# Mutating a minibinder against an AbrB/MazE/SpoVT family domain

The target was an AbrB/MazE/SpoVT family DNA-binding domain-containing protein from Bacillaceae. Its binding site combined a short helix, rich in charged and hydrophobic side chains, with neighbouring strands and loops.

Target sequence: MIFYKKISKTGQINLPKEICTELNLIDGEYLFIYKHQNSIVIEKQHENVTFNQCIFRNGKVSIPVELRKLTDITQNTLLEVQNKKSNEKIIITPVKDKLLS

Starting design, a helical minibinder of 88 residues: GLLAARPSRRDRRRIEELIREYRRRAPYFRPLRLPPEEAREYMRRTREDLRGPGGARRAIELLESFIATGVVSRHREELVRELERALR

Predicted complex (target, then binder):
Amino acid sequence: MIFYKKISKTGQINLPKEICTELNLIDGEYLFIYKHQNSIVIEKQHENVTFNQCIFRNGKVSIPVELRKLTDITQNTLLEVQNKKSNEKIIITPVKDKLLS
Amino acid sequence: GLLAARPSRRDRRRIEELIREYRRRAPYFRPLRLPPEEAREYMRRTREDLRGPGGARRAIELLESFIATGVVSRHREELVRELERALR
């Protein structure tokens, strides 16, 4: 199941409620967040506890500006958000420029 | 300097406010780590943006993002120091 979202000015993204429910995300918990290729990955668990984390609050996470800059994500970037069910990961991928022109 | 154009008086005050808030909050932030290659690329692109048109507004947005994401890193501290120097 695929959802489309944009970030706020400060990098906040509303995670789709369906995904939050499926992954049983709890308000106030820390999630792991990292860049993989041209996507941002968010997941509940990770073997390496030194991986970067973000807080999940009020249905939202804030994507660090570093990851946004490296993936060219701005307020105008349409983001494809999906749950990779087999890995329990949230994958956030910028949509190609032709959808934004 | 990091800000090629001198910021307006209003923008200068806002940047100073945000730096103070960042420094007040930073001891409680979690670390952010990037691979060295990504950290270098991020810094290069960010400095380029800050040196370009609208640098003061971009600095405000950057600092607001630093506070909103609640992480700390050596590259963020370096940028904050560079912004402080640019205001003097």

The site centred on the target's helix from Val65 to Leu70, with Pro64, Asn52 and Gln53 nearby. Every structure and binding effect described here was computed, and none was measured. Each mutant was compared with the parent sequence, meaning the best design up to that point, and all mutations were in the binder.

## E38K and S65F

With E38K and S65F, predicted affinity was far lower. Glu38 had formed a salt bridge with the target's Lys35, and Ser65 had hydrogen-bonded to its Arg68. The mutant could not be placed reliably on the target, but charge reversal and the loss of a small hydroxyl side chain were both plausible causes.

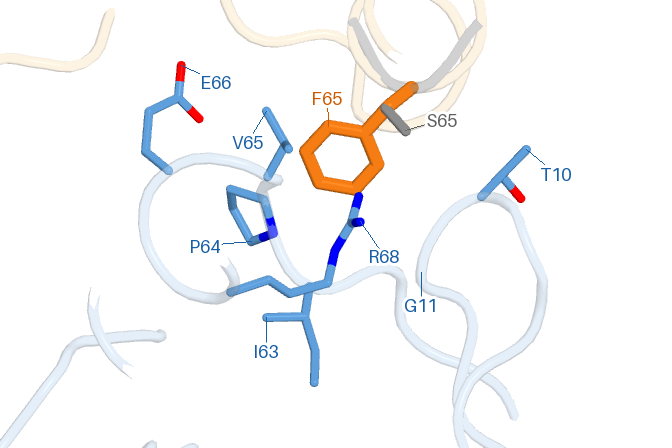
S65F overlaid on the parent's pose near target Val65 and Arg68, with the old side chain gray, the new one orange and target residues blue. Dashes in these pictures mark polar contacts in a single prediction; only those that persist from model to model count as bonds in the text.

## L34H and R45Y

L34H with R45Y made a much poorer predicted binder. Leu34 had rested against the target's Glu66, while Arg45 had bonded to the backbone of its Lys69 and paired with its Asp72. Tyrosine could not supply that positive charge, though with no dependable model of the complex, the cause stayed uncertain.

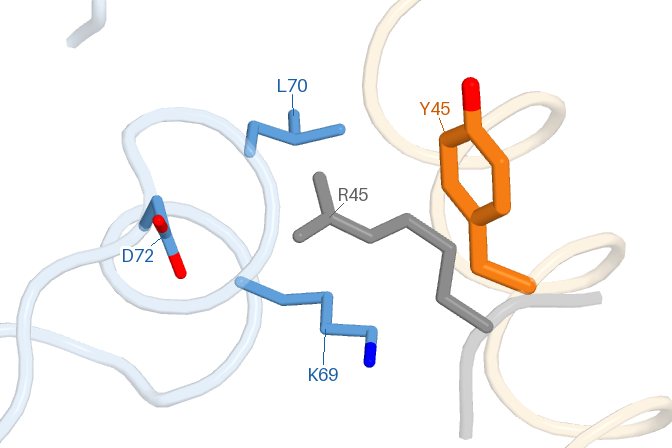
R45Y beside target Lys69, Leu70 and Asp72.

## R33Q, E64L and R76K

Together, R33Q, E64L and R76K were predicted to diminish binding sharply. Lys76 kept the salt bridge to the target's Glu66, and position 64 still only grazed its Thr10. Gln33 lost the backbone hydrogen bond that Arg33 had made to target Asn52, which may have loosened that binder loop.

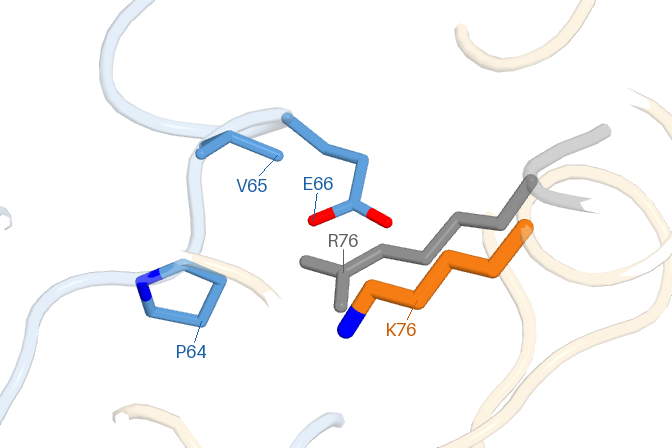
R76K near target Pro64, Val65 and Glu66.

## L32N and T46Y

Predicted affinity decreased steeply with L32N and T46Y. Leu32 had packed against the target's Asn52 and Glu66, whereas Thr46 had only brushed its Lys69. No trustworthy binding arrangement emerged, so lost hydrophobic packing at 32 and crowding at 46 remained conjectures.

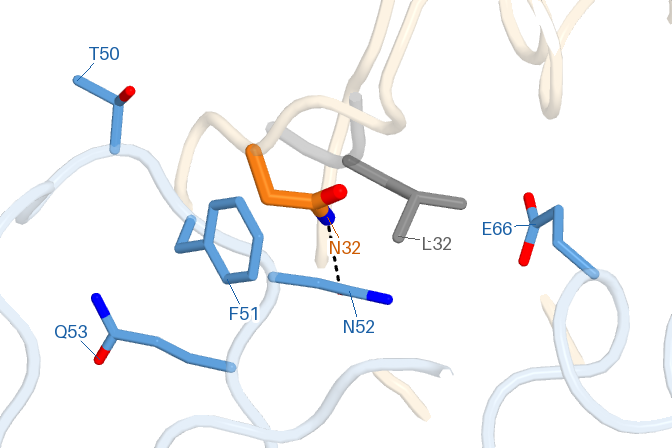
L32N among target Asn52, Gln53 and Glu66.

## R45E and S65Y

The R45E and S65Y mutant was a far poorer predicted binder. Glu45 gave up arginine's bonds to the target's Lys69 and Asp72. Tyr65 reached the backbone of target Lys9 and lay against Thr10, Val65 and Arg68, but no longer hydrogen-bonded to that arginine. The binder also shifted, perhaps to accommodate the ring.

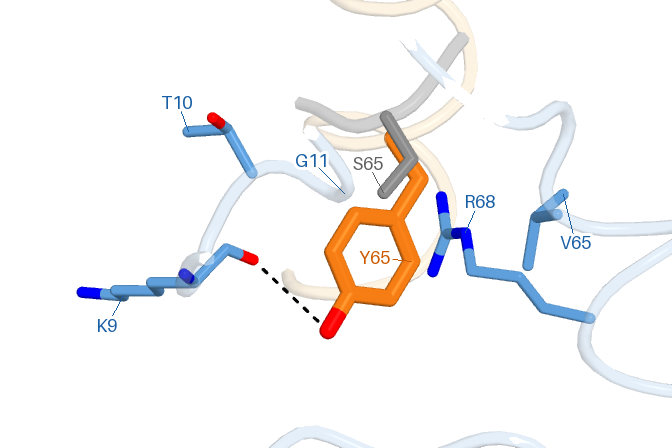
S65Y near target Lys9, Thr10, Val65 and Arg68.

## Y42H and R45K

For Y42H with R45K, predicted affinity was lower. Lys45 preserved arginine's contacts, but where Tyr42 had covered the target's Val65, Glu66 and Lys69, His42 met only Glu66. The binder's His75 also let go of that glutamate. Similar losses accompanied a later mutant without penalty, so they were an incomplete explanation.

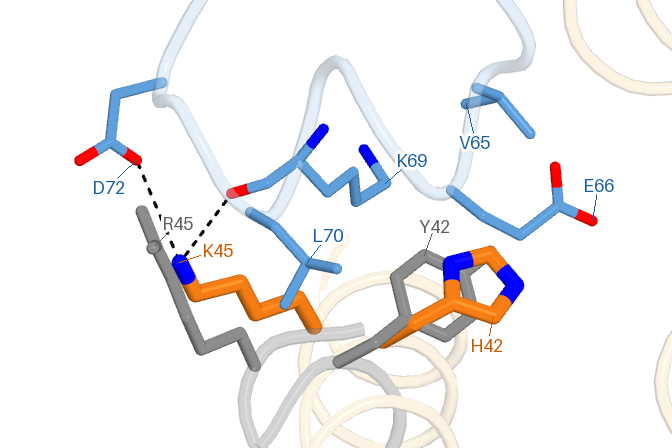
Y42H and R45K facing target Val65, Glu66, Lys69 and Asp72.

## Y42W and E61D

Y42W and E61D were predicted to diminish binding. Trp42 kept tyrosine's partners, and Asp61 added a salt bridge to the target's Lys9. However, the binder's second helix lost its Glu38 salt bridge to target Lys35, its Glu41 packing on Leu70 and its Arg45 bond to the Lys69 backbone. The larger ring may have nudged that helix.

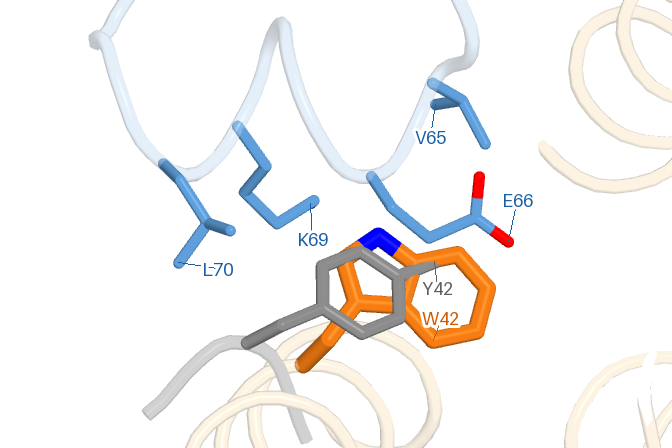
Y42W against target Val65, Glu66, Lys69 and Leu70.

## E41I and V71Q

Predicted affinity increased with E41I and V71Q. Ile41 lay against the target's Leu70, as glutamate had. Val71 had hardly reached the target's Gln53, but the longer, polar Gln71 hydrogen-bonded to its backbone. That bond plausibly helped offset the loss of the binder's Arg45 salt bridge to target Asp72. This mutant became the parent sequence.

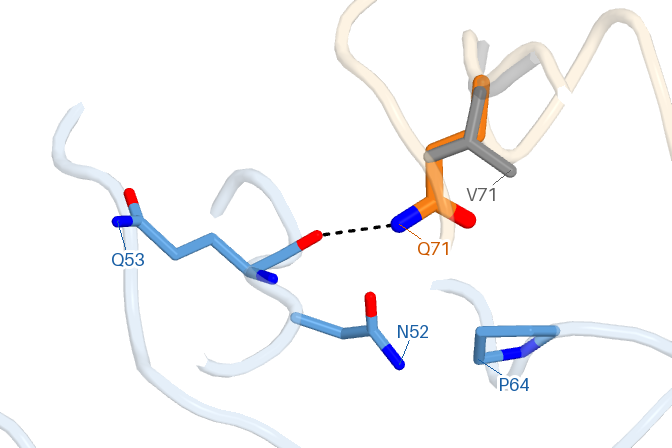
V71Q beside target Asn52, Gln53 and Pro64.

## R58Y and T69D

R58Y and T69D produced a better predicted binder. Arg58 had made no lasting contact, whereas Tyr58 hydrogen-bonded to the target's Lys69, and a neutral hydroxyl probably suited that lysine better than another positive charge. Asp69 gave up threonine's packing on target Ser62 and Pro64 and sat near the like-charged Glu66, so its contacts did not explain the gain. Both mutations were carried forward.

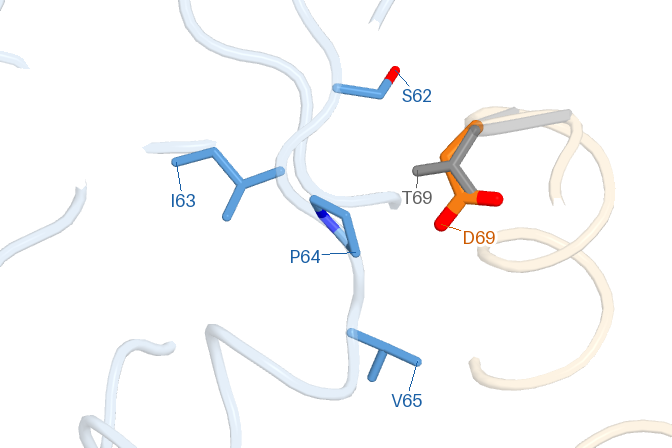
T69D near target Ser62, Ile63, Pro64 and Val65.

## P27R, I41E and F66M

The combination of P27R, I41E and F66M was predicted to boost binding. Position 27 stayed clear of the target, the restored Glu41 still met its Leu70, and Met66 touched its Val65 less than phenylalanine had. The gains lay elsewhere: binder Arg30, Ser65 and Asp69 now packed against target Gln53, Val65 and Pro64, respectively. The binder may have settled more snugly, and all three mutations entered the parent sequence.

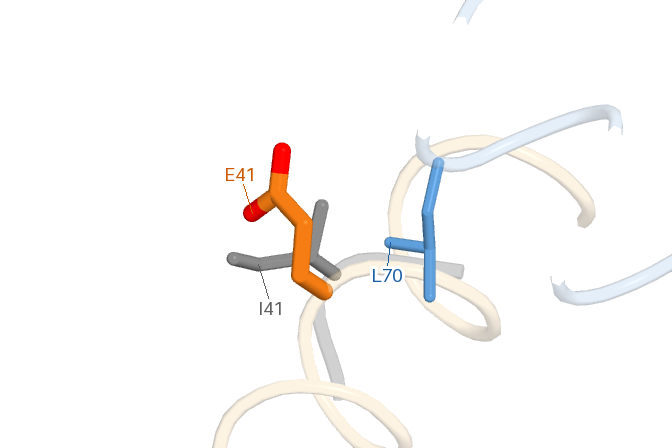
I41E next to target Leu70.

## L32T and D69V

Predicted affinity was much lower with L32T and D69V. Leu32 had spanned the target's Asn52, Pro64 and Glu66, but the shorter Thr32 only skimmed Asn52, and the binder's Arg33 lost its backbone bond there. Val69 removed the like-charge pairing with target Glu66, along with a hydrogen bond that Asp69 had by then formed to the target's Val65 backbone. The binder's Glu38 salt bridge also disappeared, so several losses may have added up.

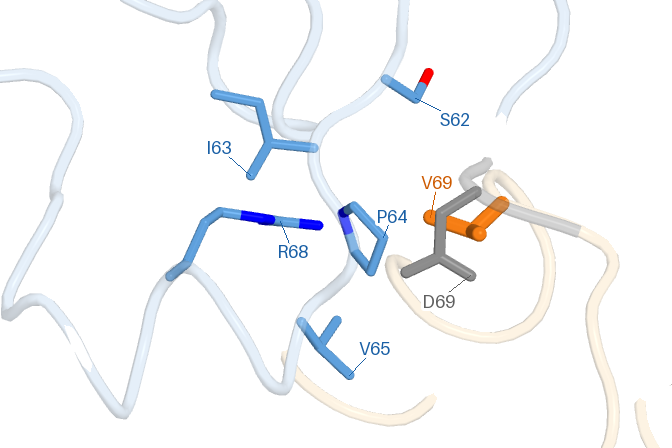
D69V beside target Pro64, Val65 and Arg68.

## Y42F and A68Q

Y42F and A68Q left predicted affinity essentially unchanged. Phe42 kept tyrosine's packing except on the target's Leu70, suggesting that the hydroxyl was dispensable. Gln68 traded alanine's backbone bond to target Ser62 for contact with Thr10 and Gln12. The parent sequence was retained.

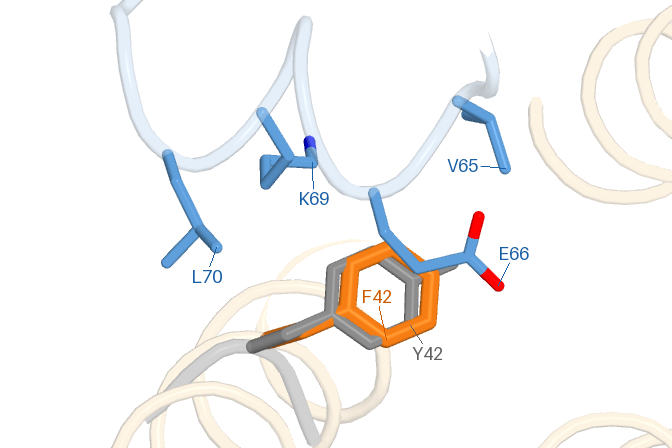
Y42F facing target Val65, Glu66, Lys69 and Leu70.

## L32I and E61K

With L32I and E61K, predicted affinity held about steady, and neither was adopted. Ile32 reproduced leucine's packing on the target's Asn52, Pro64 and Glu66, consistent with a preference for a hydrophobic side chain of that size. Glu61 had only grazed target Lys9, so little was lost when Lys61 made no stable contact.

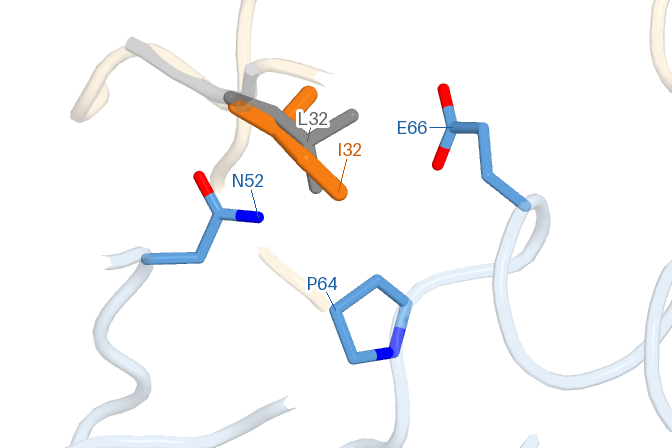
L32I among target Asn52, Pro64 and Glu66.

## R30L and Y42N

The R30L and Y42N mutant was a comparable predicted binder and did not replace the parent sequence. Leu30 still packed on the target's Tyr30 and Gln53, without arginine's hydrogen bond. Asn42 touched only target Glu66 and Leu70, and the binder's His75 lost its hold on Glu66. An aromatic ring at 42 therefore seemed optional in this background.

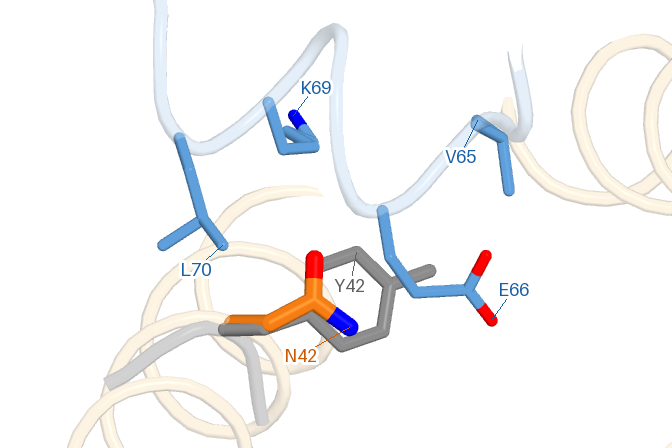
Y42N near target Val65, Glu66, Lys69 and Leu70.

## Y42W, Y58K and Q71I

Predicted affinity decreased greatly with Y42W, Y58K and Q71I. Trp42 kept most of tyrosine's packing. Lys58 lost the hydrogen bond to the target's Lys69, and Ile71 swapped the bond to its Gln53 backbone for contact with Pro64. Removing these polar links may have been costly, although tryptophan could have contributed.

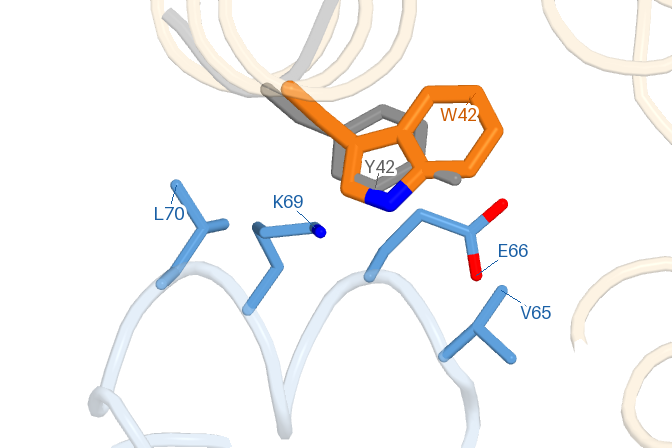
Y42W alongside target Val65, Glu66, Lys69 and Leu70.

## E64D and H75Y

E64D and H75Y were predicted to have little effect on binding. Position 64 stayed at the margin, by the target's Thr10. Tyr75 kept histidine's packing on target Glu66 but not its hydrogen bond, and small packing gains elsewhere may have compensated. The parent sequence stood.

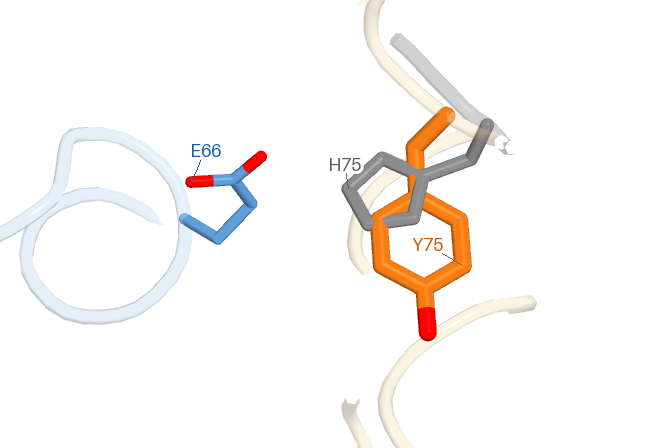
H75Y beside target Glu66.

## What the target wants from a binder

The best design overall: GLLAARPSRRDRRRIEELIREYRRRARYFRPLRLPPEEAREYMRRTREDLRGPGGARYAIELLESMIADGQVSRHREELVRELERALR

It carried P27R, R58Y, F66M, T69D and V71Q, and was a far better predicted binder than the start, with a confidently modelled interface.

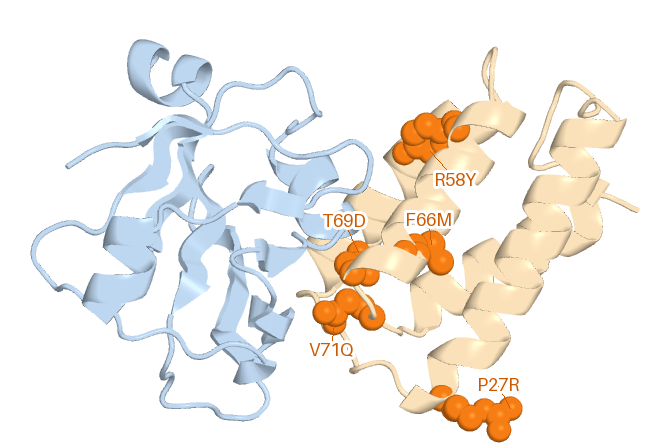
The final complex, with the target pale blue, the binder pale orange and side chains that differ from the start as orange spheres.

Because mutations always came in groups, preferences at single positions remain inferences. The predictions favored leucine or isoleucine at binder position 32, against the target's Asn52, Pro64 and Glu66, and a small Ser65 bonding to its Arg68. They also favored polar side chains that reached specific partners: Tyr58 to target Lys69, Asp69 to the target's Val65 backbone and Gln71 to its Gln53 backbone.

Complementary charges surrounded these contacts. Binder Glu38 and Asp49 paired with target Lys35 and Lys69, while binder Arg45 and Arg76 paired with target Asp72 and Glu66. Binder position 42 lay across the target's helix, yet accepted phenylalanine or asparagine in place of tyrosine. Positions 30, 61, 64, 68 and 75 also tolerated change.

The predictions disfavored mutants with a short polar residue at 32, an aromatic ring at 65, or tryptophan or histidine at 42. The same held for those that reversed the charge at 38, replaced Arg45 or removed the hydrogen-bonding groups at 58, 69 and 71.